Designing a Two-Helix Minibinder for RuvA

How do you grip a surface where greasy side chains lie between lysines and aspartates? A binder has to cover the hydrophobic part without cutting the charges off from water or a partner. That is the problem posed by this helical site on RuvA, a Holliday junction branch migration subunit from the Parcubacteria group.

Target sequence: MIASIKGTIKFKKENFLVLENQGIGYKVFVPENILLGKNSGDELELFIYQHVREDALQLFGFLTLEELELFEKLISVSGVGPKTGMNAFSVASAKDIKSAIVNEDPAILKKVSGIGAKTAERIVLELKNKMAVLVGFDGIKTSEEMNADSDVIDALVSLGYQARQAQEALKKIDPEIKESGAKVKAVLKFLTK

Starting binder, 63 residues: SPPSPAEREERRQNRRFRRMLARQIRVLRRILREMPNDGENRRMRNRIIRAIRILEEAIRELQ

Structure prediction before any mutation:
């Protein structure tokens, strides 16, 4: 599985470049901004999504891991293939795409060739909660040895609360509450006052 | 005799919480289905699995 390629640009075309590494030229589809900003002879490292079909192998490349991860999320949505996902990066930056998803605003996604209104709404619906949960969990340092309530905090974070907010609320509920589900109930009632 | 206004409000709030929790459990289960079950994702998958379990317990507490 090809995860990244570092090499020298041998030549470029309308929607791909050839990246040479140790005598091998790799055809890599890339966003338009890479094509506009790079020339033959430039050294480049790309993070790769390898798309394998029974009769084809295609490489899609991005300058950053964050762009690759966003691309992978986009194409996970039904109706969004690799070419459509790449078209999104030609219309908008990764930041603008993430903003559209987080703000539940499909307008810029509708401008993408191959993304209609229904698909744009599906992208926003399916990806917003996934992104919010994973970002919330990444913001918590796991300290299972030091905090018996870490799983309760994760549950509250999954509901959209900040980790600090959940921690502070847990300090304020009745200390006789021992069961994790009862702690979540008590925190919810505390925080919605 | 009918429940008091405070009891009716608590029952409505509990129903709203249960619906919210159920919706988020469905989201978390979808995330698990789409997340590879491999070593790189094992810790995050286990955290999500435990969060689902705790949210289900919270639903039972709100009955």
């Amino acid at each position: 599985m090809i995860a990244s390629i570092k090499g020298t640009i041998k030549f470029k075309k309308e929607n791909f470049l050839v990246l040479e590494n140790q005598g091998i030229g790799y055809k890599v589809f890339v966003p338009e901004n890479i094509l506009l900003g790079k020339n033959s002879g430039d050294e480049l490292e790309l993070f790769i999504y390898q798309h394998v079909r029974e009769d084809a192998l295609q490489l899609f490349g991005f300058l950053t891991l964050e762009e690759l991860e966003l691309f992978e999320k986009l194409i996970s949505v039904s109706g969004v293939g690799p070419k459509t996902g790449m078209n999104a990066f030609s219309v908008a930056s990764a930041k603008d795409i993430k903003s559209a998803i987080v703000n539940e605003d499909p307008a810029i996604l509708k401008k993408v060739s191959g993304i209609g209104a229904k698909t744009a709404e599906r992208i926003v619906l399916e990806l917003k909660n996934k992104m919010a949960v994973l970002v919330g969990f990444d913001g918590i340092k796991t300290s299972e040895e030091m905090n018996a309530d870490s799983d309760v905090i994760d549950a509250l974070v999954s509901l959209g609360y900040q980790a600090r907010q959940a921690q502070e609320a847990l300090k304020k509920i009745d200390p006789e509450i021992k069961e994790s589900g009862a702690k979540v109930k008590a925190v919810l009632k505390f925080l919605t006052k | 005799s009918p429940p008091s206004p405070a009891e009716r409000e608590e029952r409505r709030q509990n129903r709203r919480f249960r619906r919210m929790l159920a919706r988020q459990i469905r989201v978390l289960r979808r995330i698990l289905r789409e997340m590879p079950n491999d070593g790189e994702n094992r810790r995050m998958r286990n955290r999500i699995i435990r969060a689902i379990r705790i949210l289900e317990e919270a639903i039972r507490e709100l009955q």

Every structure here is predicted, and every verdict on binding is computed from those models, not measured. Each variant is compared with the baseline, the best design so far. Swaps are always in the binder.

Take I54M... that is, two methionines together, I54->M + E61->M, in helix 2. I54 sits against target D151, V152, A155 and S180, while E61 meets target A182 and K185, near the like-charged E179. Is the pair positive, negative or null for predicted affinity? Strongly negative, most likely. No reliable pose emerges, and neither swap can be singled out.

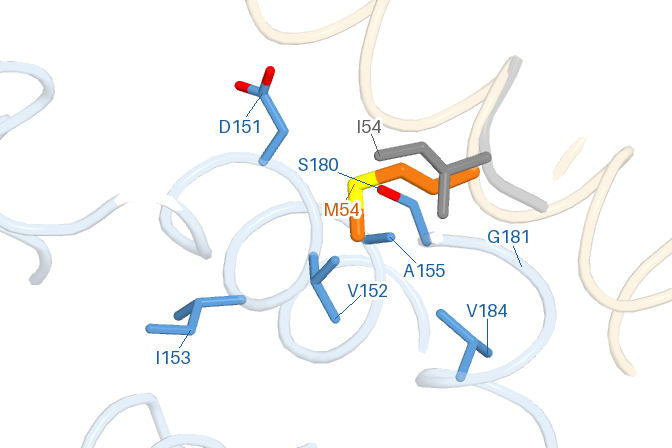
I54->M overlaid on the baseline pose, with the old side chain gray, the new one orange, and target residues including D151, V152 and A155 blue. Only one of the repeated predictions is pictured each time, with dashes for its possible hydrogen bonds; some don't hold up in repeat predictions, and the text doesn't count them.

In helix 1, Q24 hydrogen-bonds to the backbone of target S158 and touches L159. What does Q24->M do to the modelled interaction? It loosens it. The pose is uncertain, but methionine's side chain cannot donate that hydrogen bond, a plausible cost.

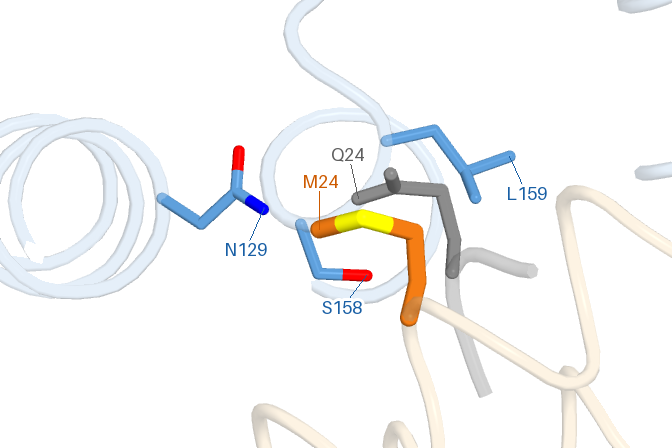
Q24->M beside target N129, S158 and L159.

Is I31->M + I54->T neutral, given that I31, in helix 1, rests on target K130 and V133, and I54 on the patch around A155? Yes, in the prediction. Yet the binder shifts: M31 finds no lasting partner, T54 keeps only target A155 and S180, and other contacts with target K130, V133 and L134 disappear. These losses do not explain the even result. The baseline stays.

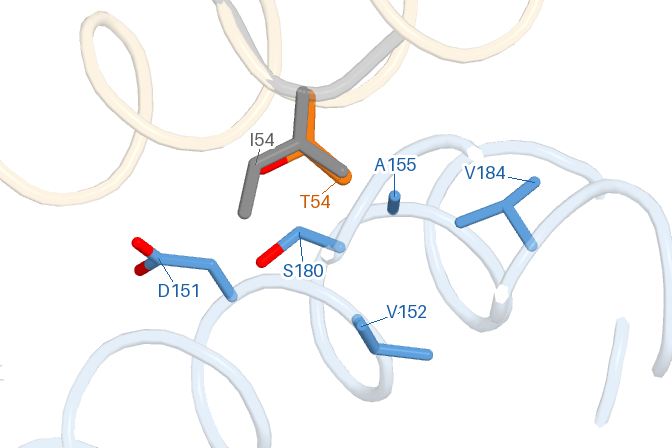
I54->T near target A155 and S180, with the old binder overlaid on the new pose.

What affinity change do you expect from Q24->A + I31->V, which trims the side chains reaching target S158 and V133? A predicted decrease. The binder cannot be placed with confidence, and either truncation could be responsible.

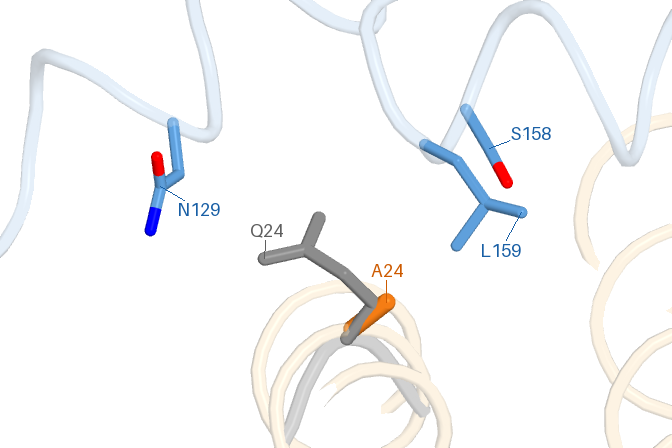
Q24->A overlaid on the baseline pose, near target N129, S158 and L159.

L21, in helix 1, touches target L159, and E57, in helix 2, hydrogen-bonds to the backbone of target G181. Does L21->I + E57->L help or hurt? It helps in the model, and both swaps enter the baseline. I21 still meets target L159, L57 only grazes target S180 and G181, and binder Q13 gains a hydrogen bond to target K189, though I31 leaves target V133. A better fit at 21 or the removal of an acid at 57 might contribute; we cannot separate them.

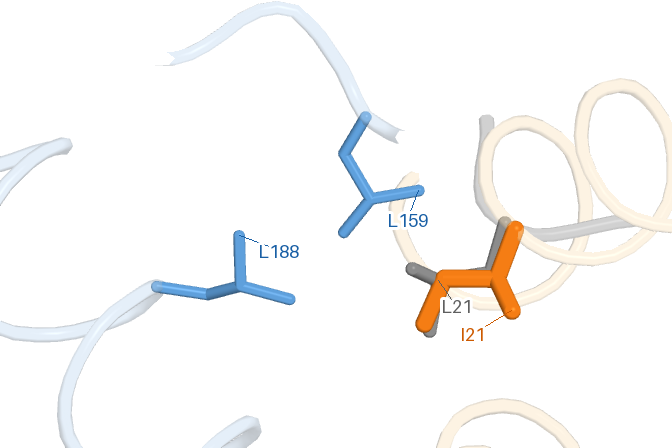
L21->I beside target L159 and L188.

On this new baseline, Q24 still bonds to the backbone of target S158. Would Q24->M bind less well here? Yes, less well, by prediction. M24 lies against target S158 and L159, which suggests that packing alone does not repay the lost hydrogen bond.

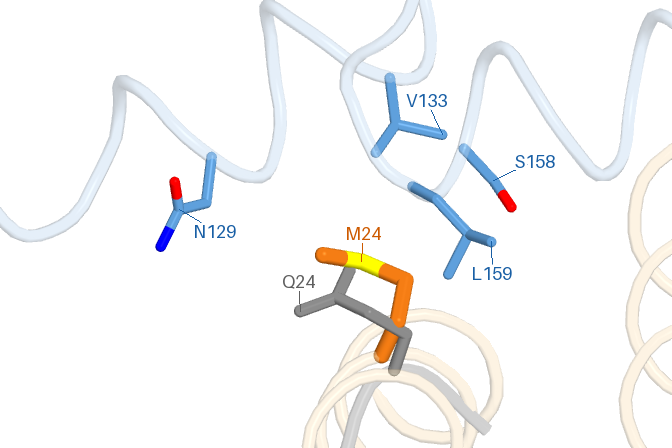
Q24->M among target N129, V133, S158 and L159.

R47, in helix 2, lies on target F137, bonds to its backbone and forms a salt bridge with D154, whereas L57 hardly reaches the target. How would you rate R47->T + L57->F for predicted affinity? Very negative, most likely. There is no trustworthy pose. Losing arginine's reach and charge is a reasonable suspect, but the added ring may matter too.

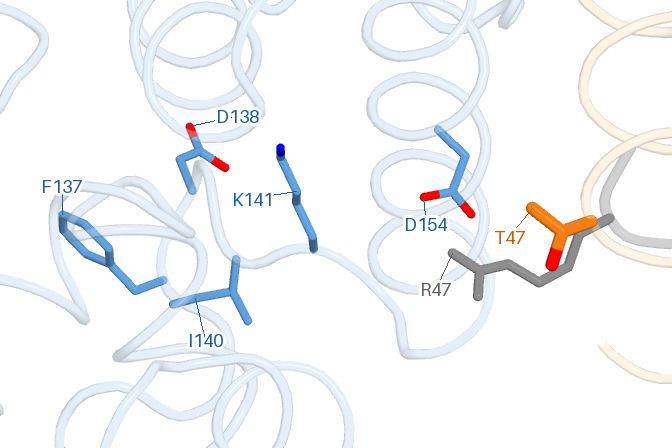
R47->T near target F137, K141 and D154.

What does I54->T + L57->E do, shrinking the side chain on target V152 and A155 and restoring the acid beside target G181? It greatly loosens the modelled interaction, leaving no dependable pose. T54 and E57 were tolerated together earlier, alongside L21 and M31, so their effect seems to depend on the rest of the binder.

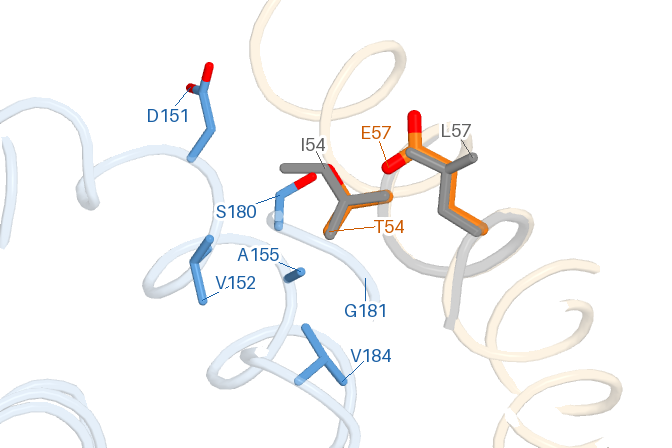
I54->T + L57->E overlaid on the baseline pose, near target V152, A155, S180 and G181.

R50, in helix 2, forms a salt bridge with target D151. Is R50->Q neutral for binding? No, it is predicted to be highly detrimental. The binder's placement becomes uncertain. Glutamine is polar but shorter and uncharged, so the charge pair probably matters.

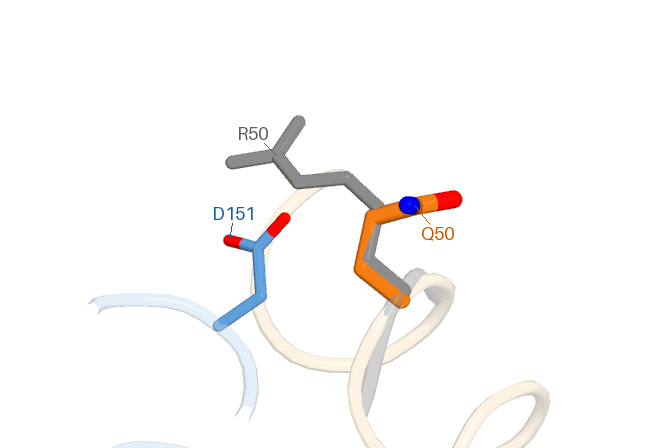
R50->Q beside target D151.

Q24 bonds to target S158, and M44, in helix 2, covers target L134 and F137. What is the expected affinity change for Q24->T + M44->D? A decrease. T24 touches target S158 and L159 without the hydrogen bond, and D44 makes no stable contact. Threonine may be too short, and aspartate ill-suited to greasy neighbours; either could explain it.

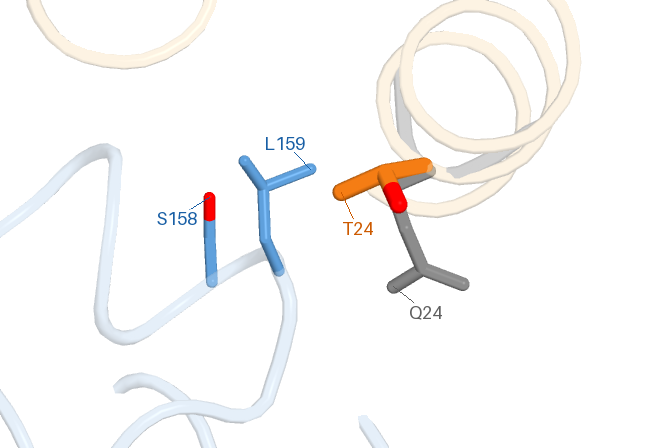
Q24->T near target S158 and L159, with the old binder overlaid on the new pose.

L28, in helix 1, leans on target V133 and S158. Does L28->A help or hurt? It hurts predicted binding. A28 falls out of contact, and Q24 loses its bond to target S158, so bulk here may also support the neighbouring helical turn.

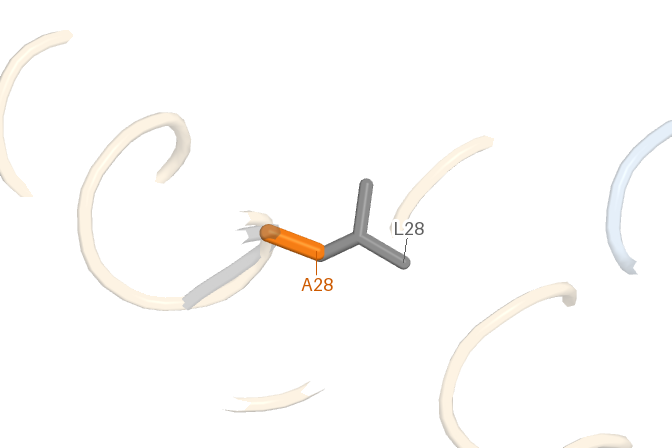
L28->A, with no target residue near enough to be drawn.

Would L28->M, at that same spot against target V133 and S158, bind less well than the baseline? No, it is predicted to bind better, and we keep it. M28 touches target S158, and I31 regains target V133. Perhaps the flexible, unbranched chain lets the helix settle more comfortably.

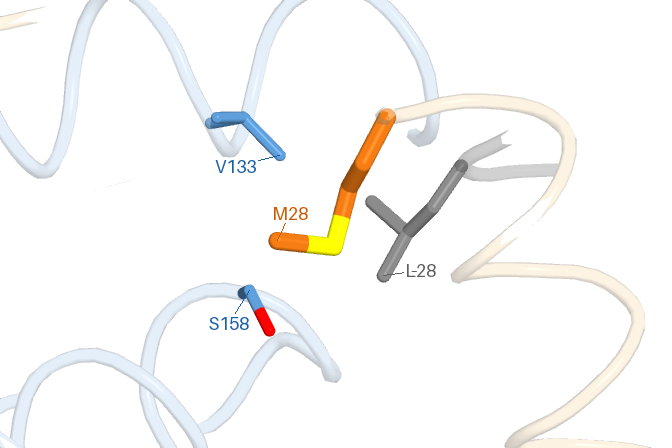
L28->M beside target V133 and S158.

Now consider R47->F, a ring in place of the arginine that bonds to target F137 and D154. Positive, negative or null for predicted affinity? Sharply negative, most likely. F47 touches both residues but makes neither the hydrogen bond nor the salt bridge, and binder I48, R50 and A51 lose packing contacts. Arginine's polar bonds appear to hold this stretch in place.

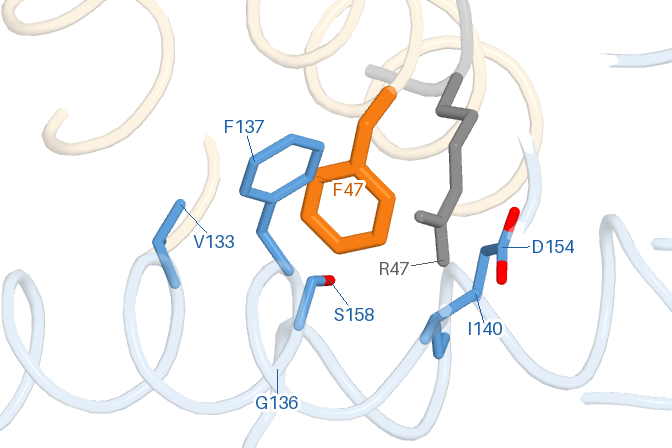
R47->F among target residues including F137, I140 and D154.

E34, at the end of helix 1, initially paired with target K130 but has no regular partner in this baseline. What does E34->A do? Nothing notable; the modelled interaction holds. A34 is likewise unengaged, probably why little changes, although binder M20 slips off target L159. The swap is not kept.

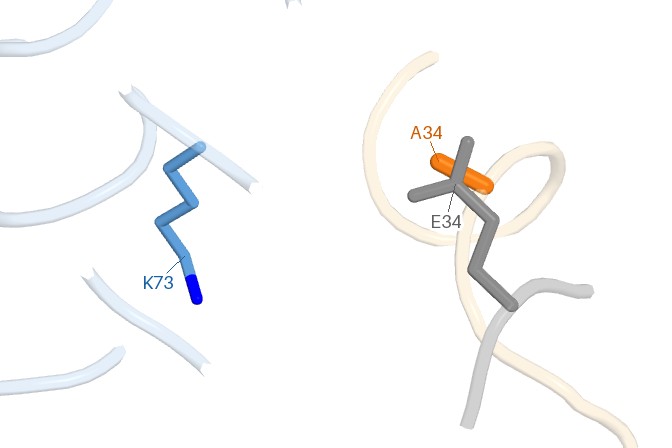
E34->A with target K73.

E10, early in helix 1, forms a salt bridge with target K189, and L62, late in helix 2, rests against target K185. Is E10->L + L62->N neutral? No, it is severely detrimental in the prediction, and no clear pose remains. The lost charge, the lost hydrophobic surface or both could be at fault.

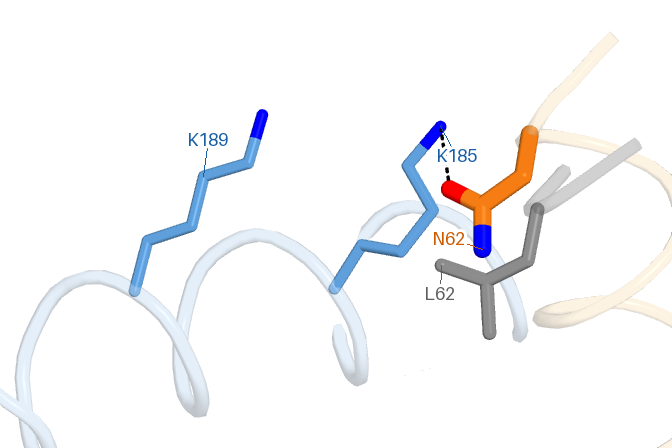
L62->N near target K185 and K189.

I31 now touches only target V133. What is the expected affinity change for I31->M? An increase, and the swap is kept. M31 spans target K130, V133 and L134, though binder I48 loses target F137. Longer reach probably helps, but only in a suitable setting: M31 found no partner in the earlier, shifted variant with T54.

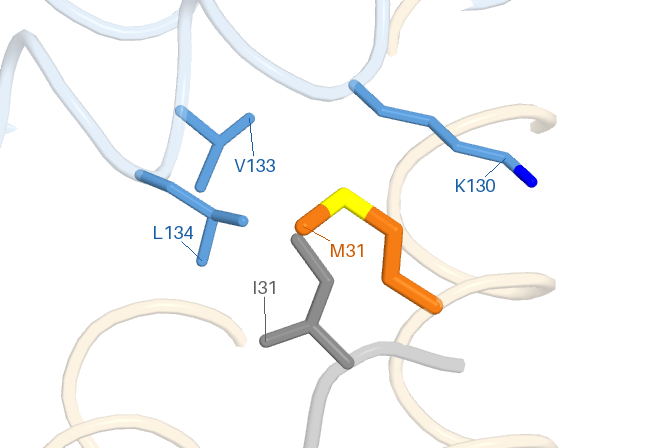
I31->M beside target K130, V133 and L134.

The best design thus carries L21->I + L28->M + I31->M + E57->L. It is predicted to bind far better than the start, with a confidently modelled interface.

Final binder: SPPSPAEREERRQNRRFRRMIARQIRVMRRMLREMPNDGENRRMRNRIIRAIRILELAIRELQ

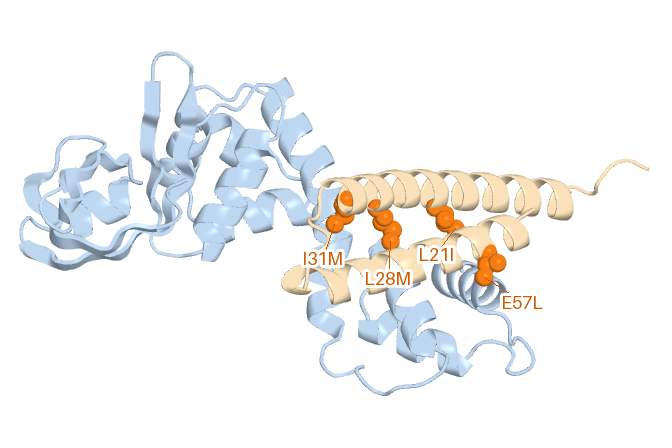
The final complex, with the target pale blue, the binder pale orange and the changed side chains as orange spheres.

So what does this target want? The predictions favor specific polar anchors on the binder: arginine at 47 for target D154 and the F137 backbone, arginine at 50 for target D151, and glutamine at 24 for the target backbone at S158. Around them they favor hydrophobic cover, with methionines at 28 and 31 near target V133 and isoleucine at 54 against target V152 and A155. Binder I21 and L57 are supported only as a pair, and the case for keeping E10, M44, I54, E61 and L62 rests on combined swaps. Position 34 tolerates alanine. What the predictions warn against is shrinking 28 to alanine, removing the charge at 47 or 50, and trading a polar anchor for a side chain that merely touches the same spot.